Changing a nanobody against a bacterial anti-sigma factor antagonist

The target, an anti-sigma factor antagonist: MLFASLVQKVMNPNPMKVHVDKDTVVVTGVTELVAANSFAFRDQVRATMSDSQRHIEIDLSGIHFIDSSGLGALIGLHKTTRGRNGLVRLLNPTPQVEQILQLTRTSRLFEVVKRAATSLPPA

The starting nanobody, numbered sequentially along its chain: QVQLQESGGGLVQAGGSLRLTCALSERILDDYDVGWFRQPPGKEREFVASLGVRTGRTHYTDSVKGRFTISRDNAENTLYLQMNSLKTEDTAVYYCAAGVEGLFYSEDFILYWGQGTQVTVSS

This is the structural model for those sequences.
Amino acid sequence: MLFASLVQKVMNPNPMKVHVDKDTVVVTGVTELVAANSFAFRDQVRATMSDSQRHIEIDLSGIHFIDSSGLGALIGLHKTTRGRNGLVRLLNPTPQVEQILQLTRTSRLFEVVKRAATSLPPA
Amino acid sequence: QVQLQESGGGLVQAGGSLRLTCALSERILDDYDVGWFRQPPGKEREFVASLGVRTGRTHYTDSVKGRFTISRDNAENTLYLQMNSLKTEDTAVYYCAAGVEGLFYSEDFILYWGQGTQVTVSS
Repeated sequence: MLFASLVQKVMNPNPMKVHVDKDTVVVTGVTELVAANSFAFRDQVRATMSDSQRHIEIDLSGIHFIDSSGLGALIGLHKTTRGRNGLVRLLNPTPQVEQILQLTRTSRLFEVVKRAATSLPPA
Repeated sequence: QVQLQESGGGLVQAGGSLRLTCALSERILDDYDVGWFRQPPGKEREFVASLGVRTGRTHYTDSVKGRFTISRDNAENTLYLQMNSLKTEDTAVYYCAAGVEGLFYSEDFILYWGQGTQVTVSS
């Protein structure tokens, strides 16, 4: 039990990174958006936003499941950006996450962008 | 633009009736669950009733079941709340709202709010 816990910790460090690029908060390394982490995720992103940031960009390529709490966190960030006349950009959602956004009719709240991760870089 | 505008509030004696009306834009009627929240004096805003966009199913908080009826008129793009057998504890600001289908019971999933209309029930 302790060995498996230590192995998981080493193989899965806390990988989420949040940084600022001009007027945009950029989030990478997110591996889940579920009840266990959605509050902390939203709080960390909002804590990174100063008065200079109005957009949020989130790389979703590593997320294969999102529950209602995760969806609620994304909606909350959308509300934050709309109050600042900005938007939330979702990069490369997996097919599973994209289906959730479509079924809940929430994809229209976000700018969804698909880029090839292993082929040609965007122009 | 998304617009929700409530009307029909006012002062009424306990045991009386009121009908609240919410003018909705066409886009809300096509995409989202709609319904009503209320904020009693000095308390947090709470769910009252919802109407499913695709299912047409209604849900009510327990304290209003059998007394309140939610309905809509597609030709007039309006949502109604018929409030019968009013009690003093029904005194609140009532808000029309639109939210994620199937998740209307929580403010976390409400995307659009009206301005609110005061209902005061006197004894």

Every structure and binding outcome here is a computed prediction, and none has been measured.

1. The binder's Arg54, in CDR2, lies near the target's like-charged Arg105, while its Leu111, in CDR3, packs against the target's Ile75 and Leu109. Does R54Q+L111P show enhanced predicted affinity over the starting design? No, it is greatly diminished, and the starting design remains the lead. The variant finds no reliable pose. Proline may distort CDR3 and give up hydrophobic contact, though either change could be responsible.

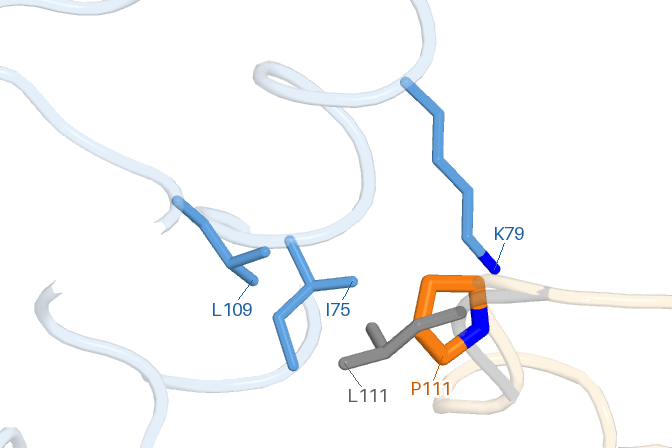
L111P laid onto the earlier design's pose near the target's Ile75, Lys79 and Leu109, with the old side chain gray, the new one orange and target residues blue. The close-ups each come from a single predicted structure, whose polar contacts are dashed; the text counts only contacts that most of the models share.

2. In CDR3, the binder's Asp108 grazes the target's Ile75 and Lys79, and its Leu111 rests on the target's Ile75 and Leu109. Is D108Y+L111A expected to make the binder stick better? No, predicted binding is far worse, and both changes are dropped. The model cannot place the binder with confidence. Alanine may be too small to cover the hydrophobic patch, and the lost acid could also matter beside a lysine.

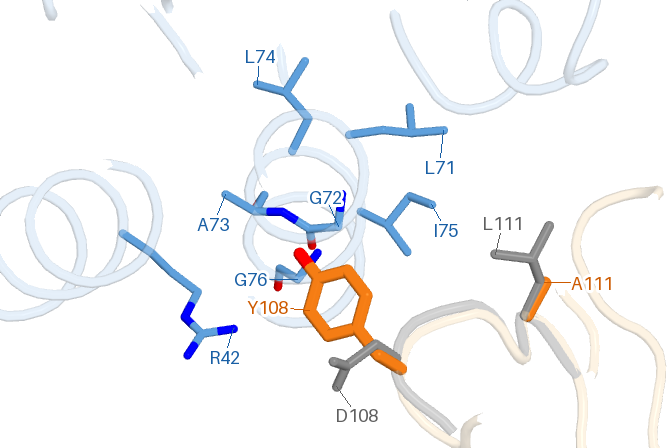
D108Y+L111A laid onto the earlier design's pose, with target residues including Arg42, Leu71, Gly72 and Ile75.

3. The binder's Leu103, in CDR3, only brushes the target's Leu71. In the model, does L103F tighten or loosen the complex? It tightens it, and the variant becomes the current lead. Phe103 packs against the target's Ser68. The binder's Asp108 gains a backbone hydrogen bond to the target's Lys79, while its Val100 loses contact with the target's Thr104. The larger ring probably reaches surface that leucine could not.

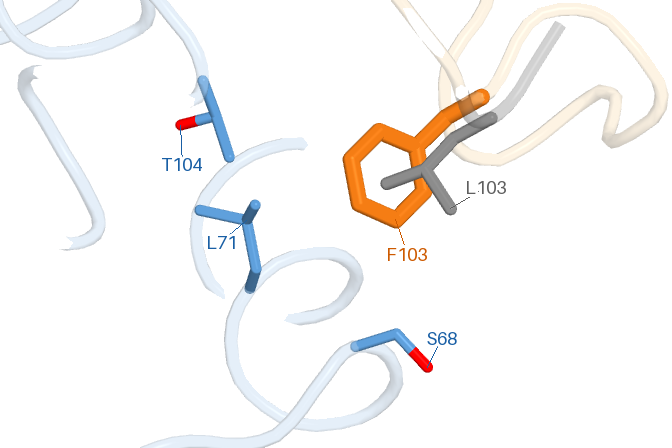
L103F with the target's Ser68, Leu71 and Thr104.

4. The binder's Asp31, in CDR1, forms salt bridges with the target's Arg105 and Arg108. Its Phe109, in CDR3, lies against the target's helical Ser68, Leu71, Gly72 and Ile75. How should D31E+F109Y rank against the current lead in predicted binding? Far below it, so neither change is kept. No convincing pose emerges. Both changes look conservative, but an added hydroxyl may not suit a snug, largely nonpolar site, and a longer acid may misalign the salt bridges.

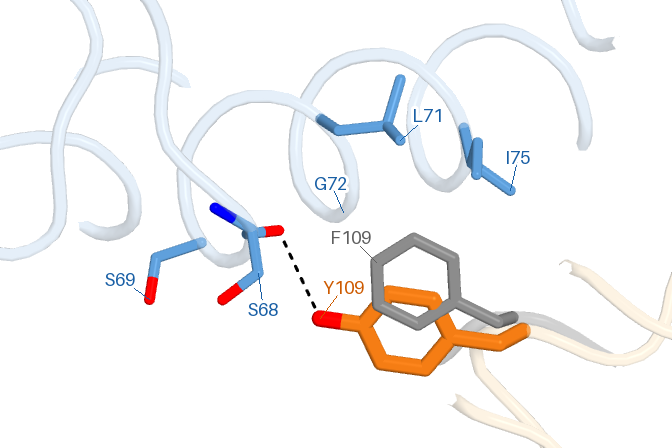
F109Y with the target's Ser68, Ser69, Leu71, Gly72 and Ile75.

5. The binder's Asp30, in CDR1, has a glancing contact with the target's Arg105, and its Phe103 packs on the target's Ser68. Is the predicted effect of D30R+F103K on affinity positive, negative or null? Strongly negative, and the lead stands. Arg30 makes no lasting contact, and Lys103 hardly reaches the serine. The binder's Leu111 gains packing on the target's Ile75, but its Asp31 loses the bridge to the target's Arg108 and its Asp108 loses the bond to the target's Lys79. Added positive charge probably suits this basic surface poorly.

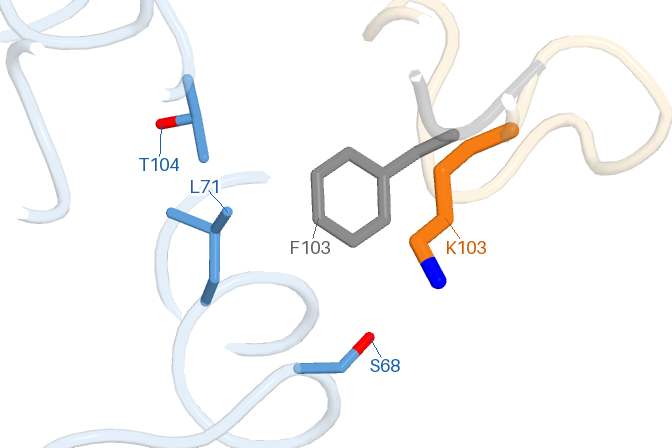
F103K with the target's Ser68, Leu71 and Thr104.

6. In CDR3, the binder's Phe109 covers the target's Ser68, Leu71, Gly72 and Ile75, and its Tyr112 leans on the target's Arg82. What does F109Q+Y112P do to the modelled strength of the complex? It weakens it severely, and the pair is discarded. The binder has no dependable pose. Glutamine puts a polar amide on a hydrophobic patch and proline constrains the backbone, so either could be the cause.

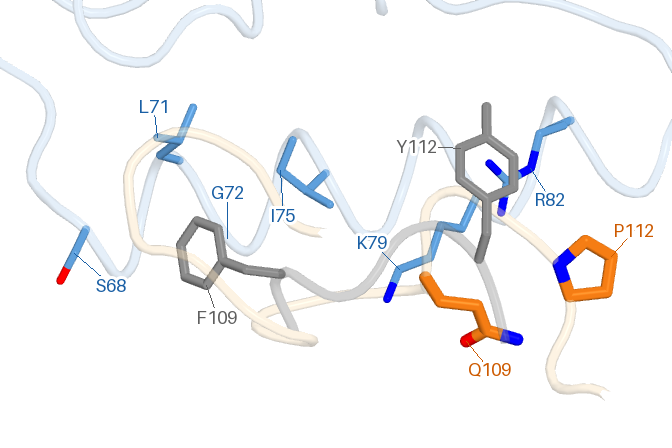
F109Q+Y112P laid onto the earlier design's pose, with target residues including Leu71, Gly72, Ile75 and Arg82.

7. Also in CDR3, the binder's Glu101 skims the target's Thr104 and Arg105, and its Glu107 has a backbone hydrogen bond to the target's Lys79. Does E101D+E107D show enhanced predicted affinity over the current lead? No, it is diminished, so both glutamates stay. Asp107 keeps the backbone bond. Asp101 forms a salt bridge with the target's Arg105, but the binder's Asp31 loses its own bridge to that arginine. The shorter acids seem to trade one pairing for another, which does not fully explain the decline.

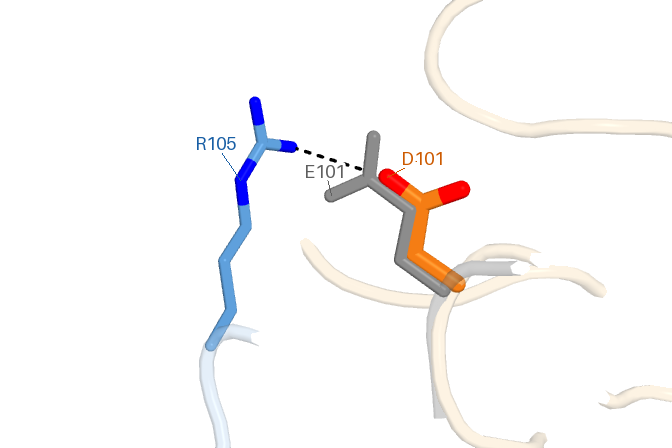
E101D with the target's Arg105.

8. The binder's Phe103 rests on the target's Ser68. Its Leu111 packs on the target's Leu109 and makes a backbone hydrogen bond to the target's Arg82. Would F103T+L111E be expected to improve the binder's hold? No, predicted binding becomes much worse, and the lead is unchanged. No trustworthy pose is found. Two hydrophobic side chains become polar together, and nearby arginines apparently cannot make up for the lost packing.

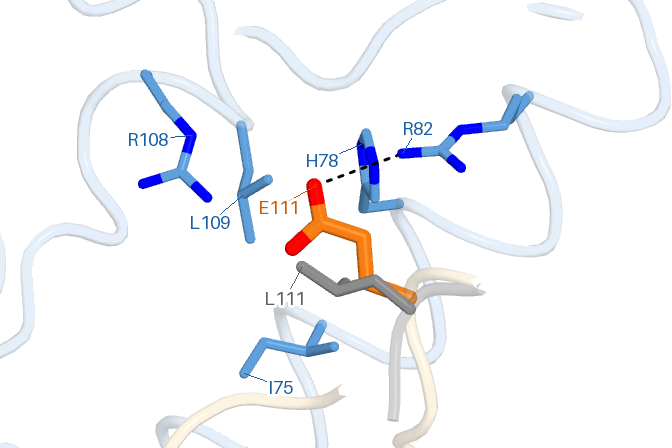
L111E with the target's Ile75, His78, Arg82, Arg108 and Leu109.

9. The binder's Leu29, in CDR1, has no persistent contact with the target. Does L29F tighten or loosen the modelled complex? Neither: predicted binding is about the same, and the change is not carried forward. Phe29 makes no persistent contact either, which probably explains why the extra bulk matters so little here.

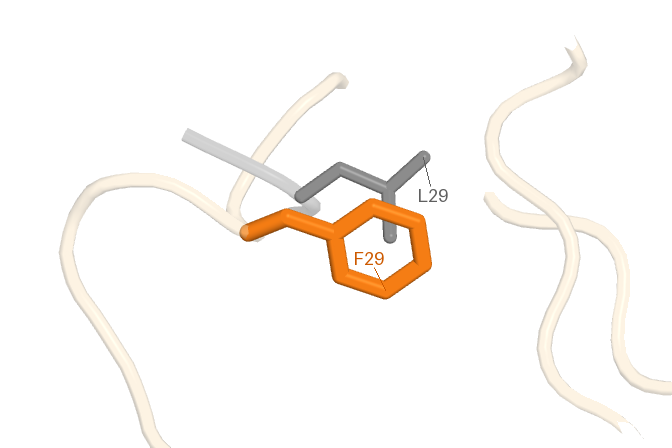
L29F, with no target residue close enough to be drawn.

10. The binder's Tyr112, at the end of CDR3, packs against the target's Arg82. Where does Y112D rank against the current lead in predicted binding? Above it, making this variant the new lead. Asp112 forms a salt bridge with that arginine. The binder's framework residue Gln1 now packs on it too, and the binder's Asp31 packs on the target's Arg105. Pairing with the arginine's charge appears more useful than laying a ring against it.

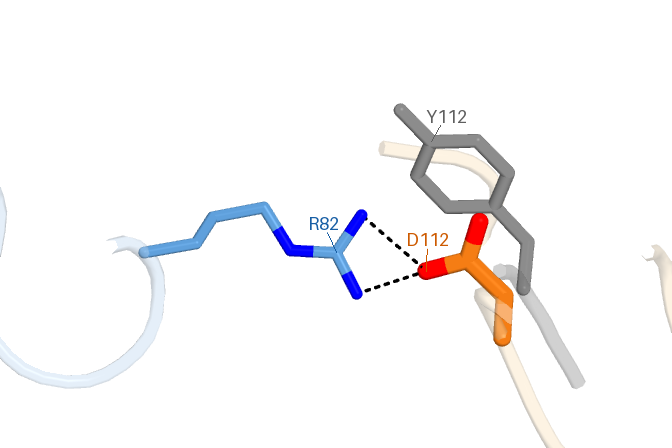
Y112D with the target's Arg82.

11. The binder's Leu29 now just reaches the target's Arg108, and its Phe109 packs on the target's Leu71, Gly72 and Ile75. Is the computed effect of L29A+F109L on affinity positive, negative or null? Heavily negative, so neither change is adopted. Ala29 loses touch, and the binder's new Leu109 keeps only the glycine and isoleucine. The binder's Val100 and Phe103 pick up the target's Ile75, and Phe103 its Leu71 as well. Meanwhile the binder's Val100 leaves the target's Thr106, and its Leu111 leaves the target's Leu109. CDR3 may be shifting to fill the ring's space, though the alanine could contribute.

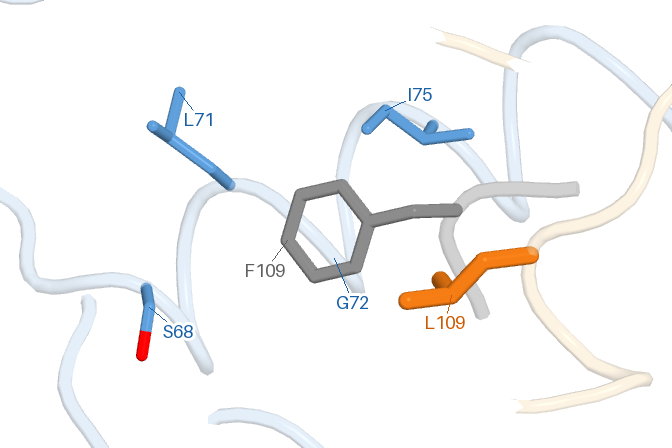
F109L with the target's Ser68, Leu71, Gly72 and Ile75.

12. In CDR1, the binder's Leu29 grazes the target's Arg108, while its Tyr32 packs against it. What does L29F+Y32L do to the predicted strength of the complex? It strengthens it, and the variant takes over as the current lead. Phe29 now packs on the arginine, and Leu32 only brushes it. L29F alone was neutral on an earlier lead, so the smaller residue at 32 may make room for the ring, but neither change can be credited separately.

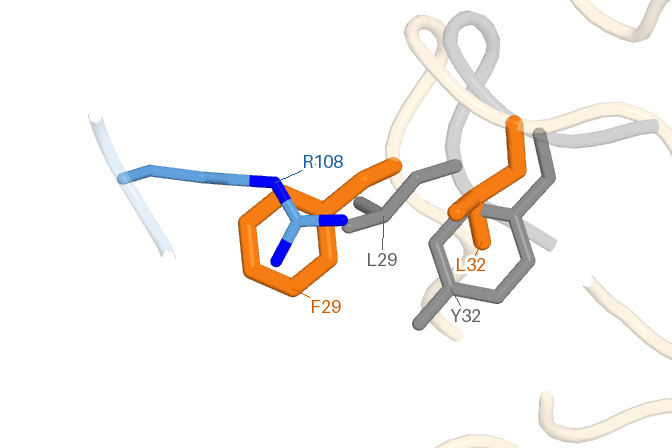
L29F+Y32L with the target's Arg108.

13. The binder's Leu32 makes only light contact with the target's Arg108. Does L32F show enhanced predicted affinity over the current lead? No, it is sharply diminished, and leucine stays. Phe32 packs on the target's Leu109, and the binder's Asp31 gains a salt bridge with the target's Arg105. These contacts do not explain the drop. Earlier leads tolerated Tyr32 alongside Leu29, so perhaps rings at both positions crowd CDR1.

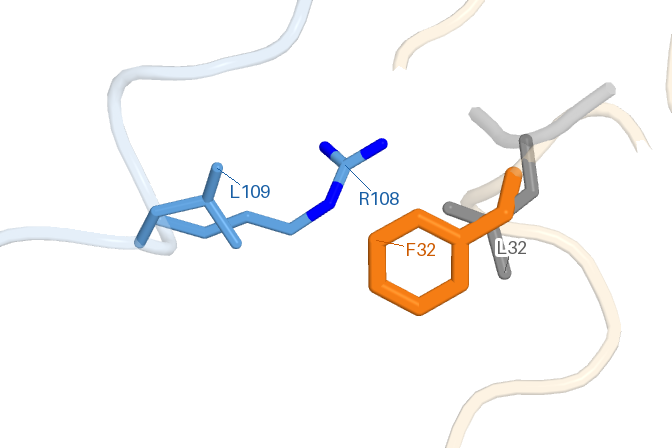
L32F with the target's Arg108 and Leu109.

14. The binder's Arg54 still sits close to the positive charge of the target's Arg105. Is R54Y predicted to make the binder stick better? No, modelled binding is far worse, and Arg54 is retained. Tyr54 packs on the target's Arg105, but the binder's Asp31 stops doing so, and its Gln1 comes away from the target's Arg82. The ring may disturb the wider fit by more than relieving the repulsion is worth.

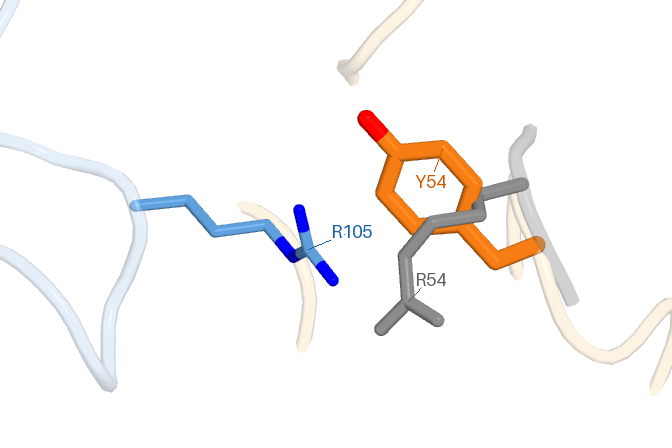
R54Y with the target's Arg105.

15. The binder's Leu111 lies against the target's Leu109, with its backbone hydrogen-bonded to the target's Arg82. In the model, does L111Y tighten or loosen the complex? It loosens it drastically, and the change is rejected. The variant has no well-defined pose. With only one residue changed, this position is clearly sensitive, and tyrosine is probably too bulky or too polar for a space that suits leucine.

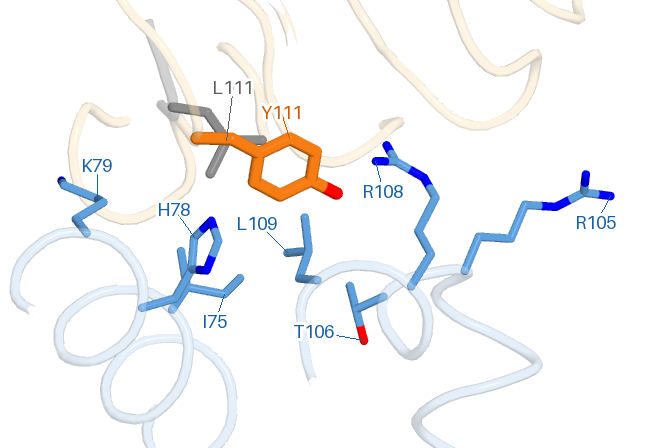
L111Y with target residues including Ile75, His78, Lys79 and Leu109.

16. In the current lead, the binder's Phe103 packs on the target's Thr104. How should F103S rank in predicted binding? Below the lead, so phenylalanine stays. Ser103 keeps no regular contact with the target. Together with the gain over leucine in round 3, this suggests that the position benefits from a large hydrophobic ring.

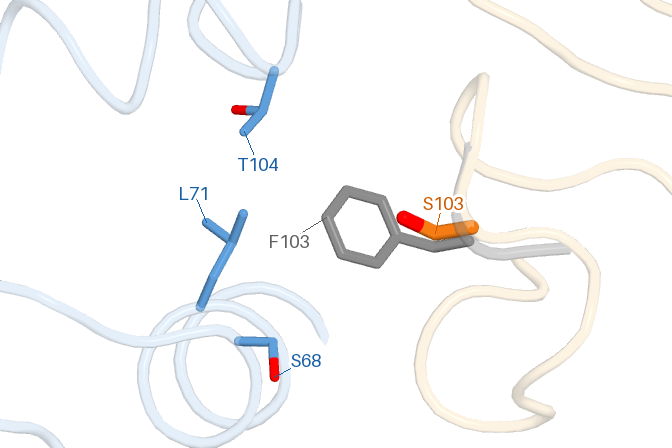
F103S with the target's Ser68, Leu71 and Thr104.

17. The binder's Phe29 rests on the target's Arg108, while its Thr58, in CDR2, has no sustained target contact. Is the predicted effect of F29L+T58P on affinity positive, negative or null? Negative, and the lead holds. Neither new residue engages the target. The binder's Gln1 also loses its packing on the target's Arg82, as does its Asp31 on the target's Arg105. Losing the ring is a plausible cause, though proline could also alter CDR2.

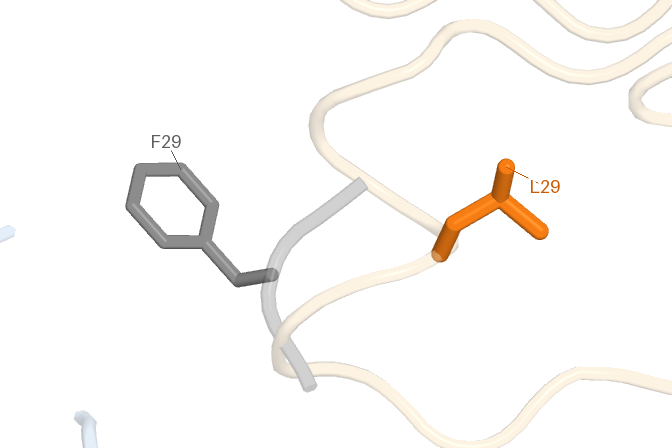
F29L with the old binder laid onto the new pose and no target residue close enough to be drawn.

18. The binder's Leu111 packs on the target's Leu109 and bonds through its backbone to the target's Arg82. What does L111D do to the computed strength of the complex? It weakens it greatly, so Leu111 remains. The model settles on no credible pose. Aspartate helped at the neighbouring position 112, but here it probably puts a charge where nonpolar packing is needed.

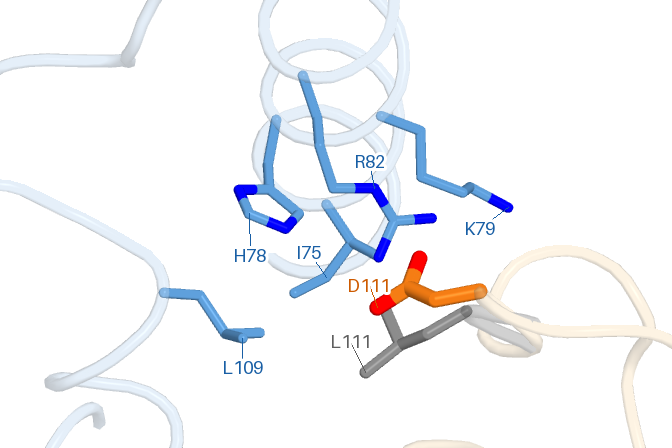
L111D laid onto the earlier design's pose near the target's Ile75, His78, Lys79, Arg82 and Leu109.

The best design overall comes from round 12 and carries L29F+Y32L+L103F+Y112D. It is predicted to bind far better than the starting design, with a confidently modelled interface.

Its sequence is: QVQLQESGGGLVQAGGSLRLTCALSERIFDDLDVGWFRQPPGKEREFVASLGVRTGRTHYTDSVKGRFTISRDNAENTLYLQMNSLKTEDTAVYYCAAGVEGFFYSEDFILDWGQGTQVTVSS

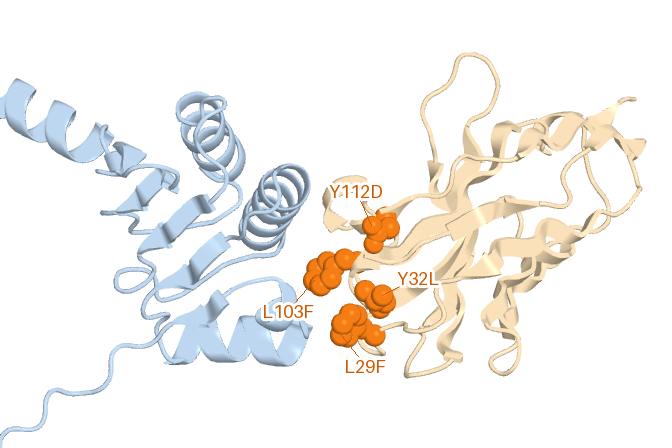
The whole final complex, with the target pale blue, the binder pale orange and side chains that differ from the start as orange spheres.

The predictions favor a hydrophobic CDR3 laid against the target's helices. The binder's Phe109 covers the target's Leu71, Gly72 and Ile75, its Leu111 meets the target's Leu109, and its Phe103 and Val100 rest on the target's Thr104 and Thr106, respectively. Every variant replacing the binder's Leu111 or Phe109 fares far worse, although Phe109 is only ever changed alongside another residue. The CDR3 backbone adds hydrogen bonds to the target's Lys79 and Arg82.

Around this core, the predictions favor acids that pair with the target's arginines: binder Asp112 with target Arg82, binder Asp31 with target Arg108, and binder Glu101 with the target's loop residue Arg105. In CDR1 they favor Phe29 against the target's Arg108, with the smaller Leu32 nearby.

They argue against rings at both binder positions 29 and 32, a small polar residue at 103, and an acid or tyrosine at 111. Paired changes also suggest avoiding extra positive charge, prolines in the binding loops and shorter acids at 101 and 107. Even an apparent flaw needs care, since the binder's Arg54, despite its like-charged neighbour on the target, is predicted to serve much better than tyrosine.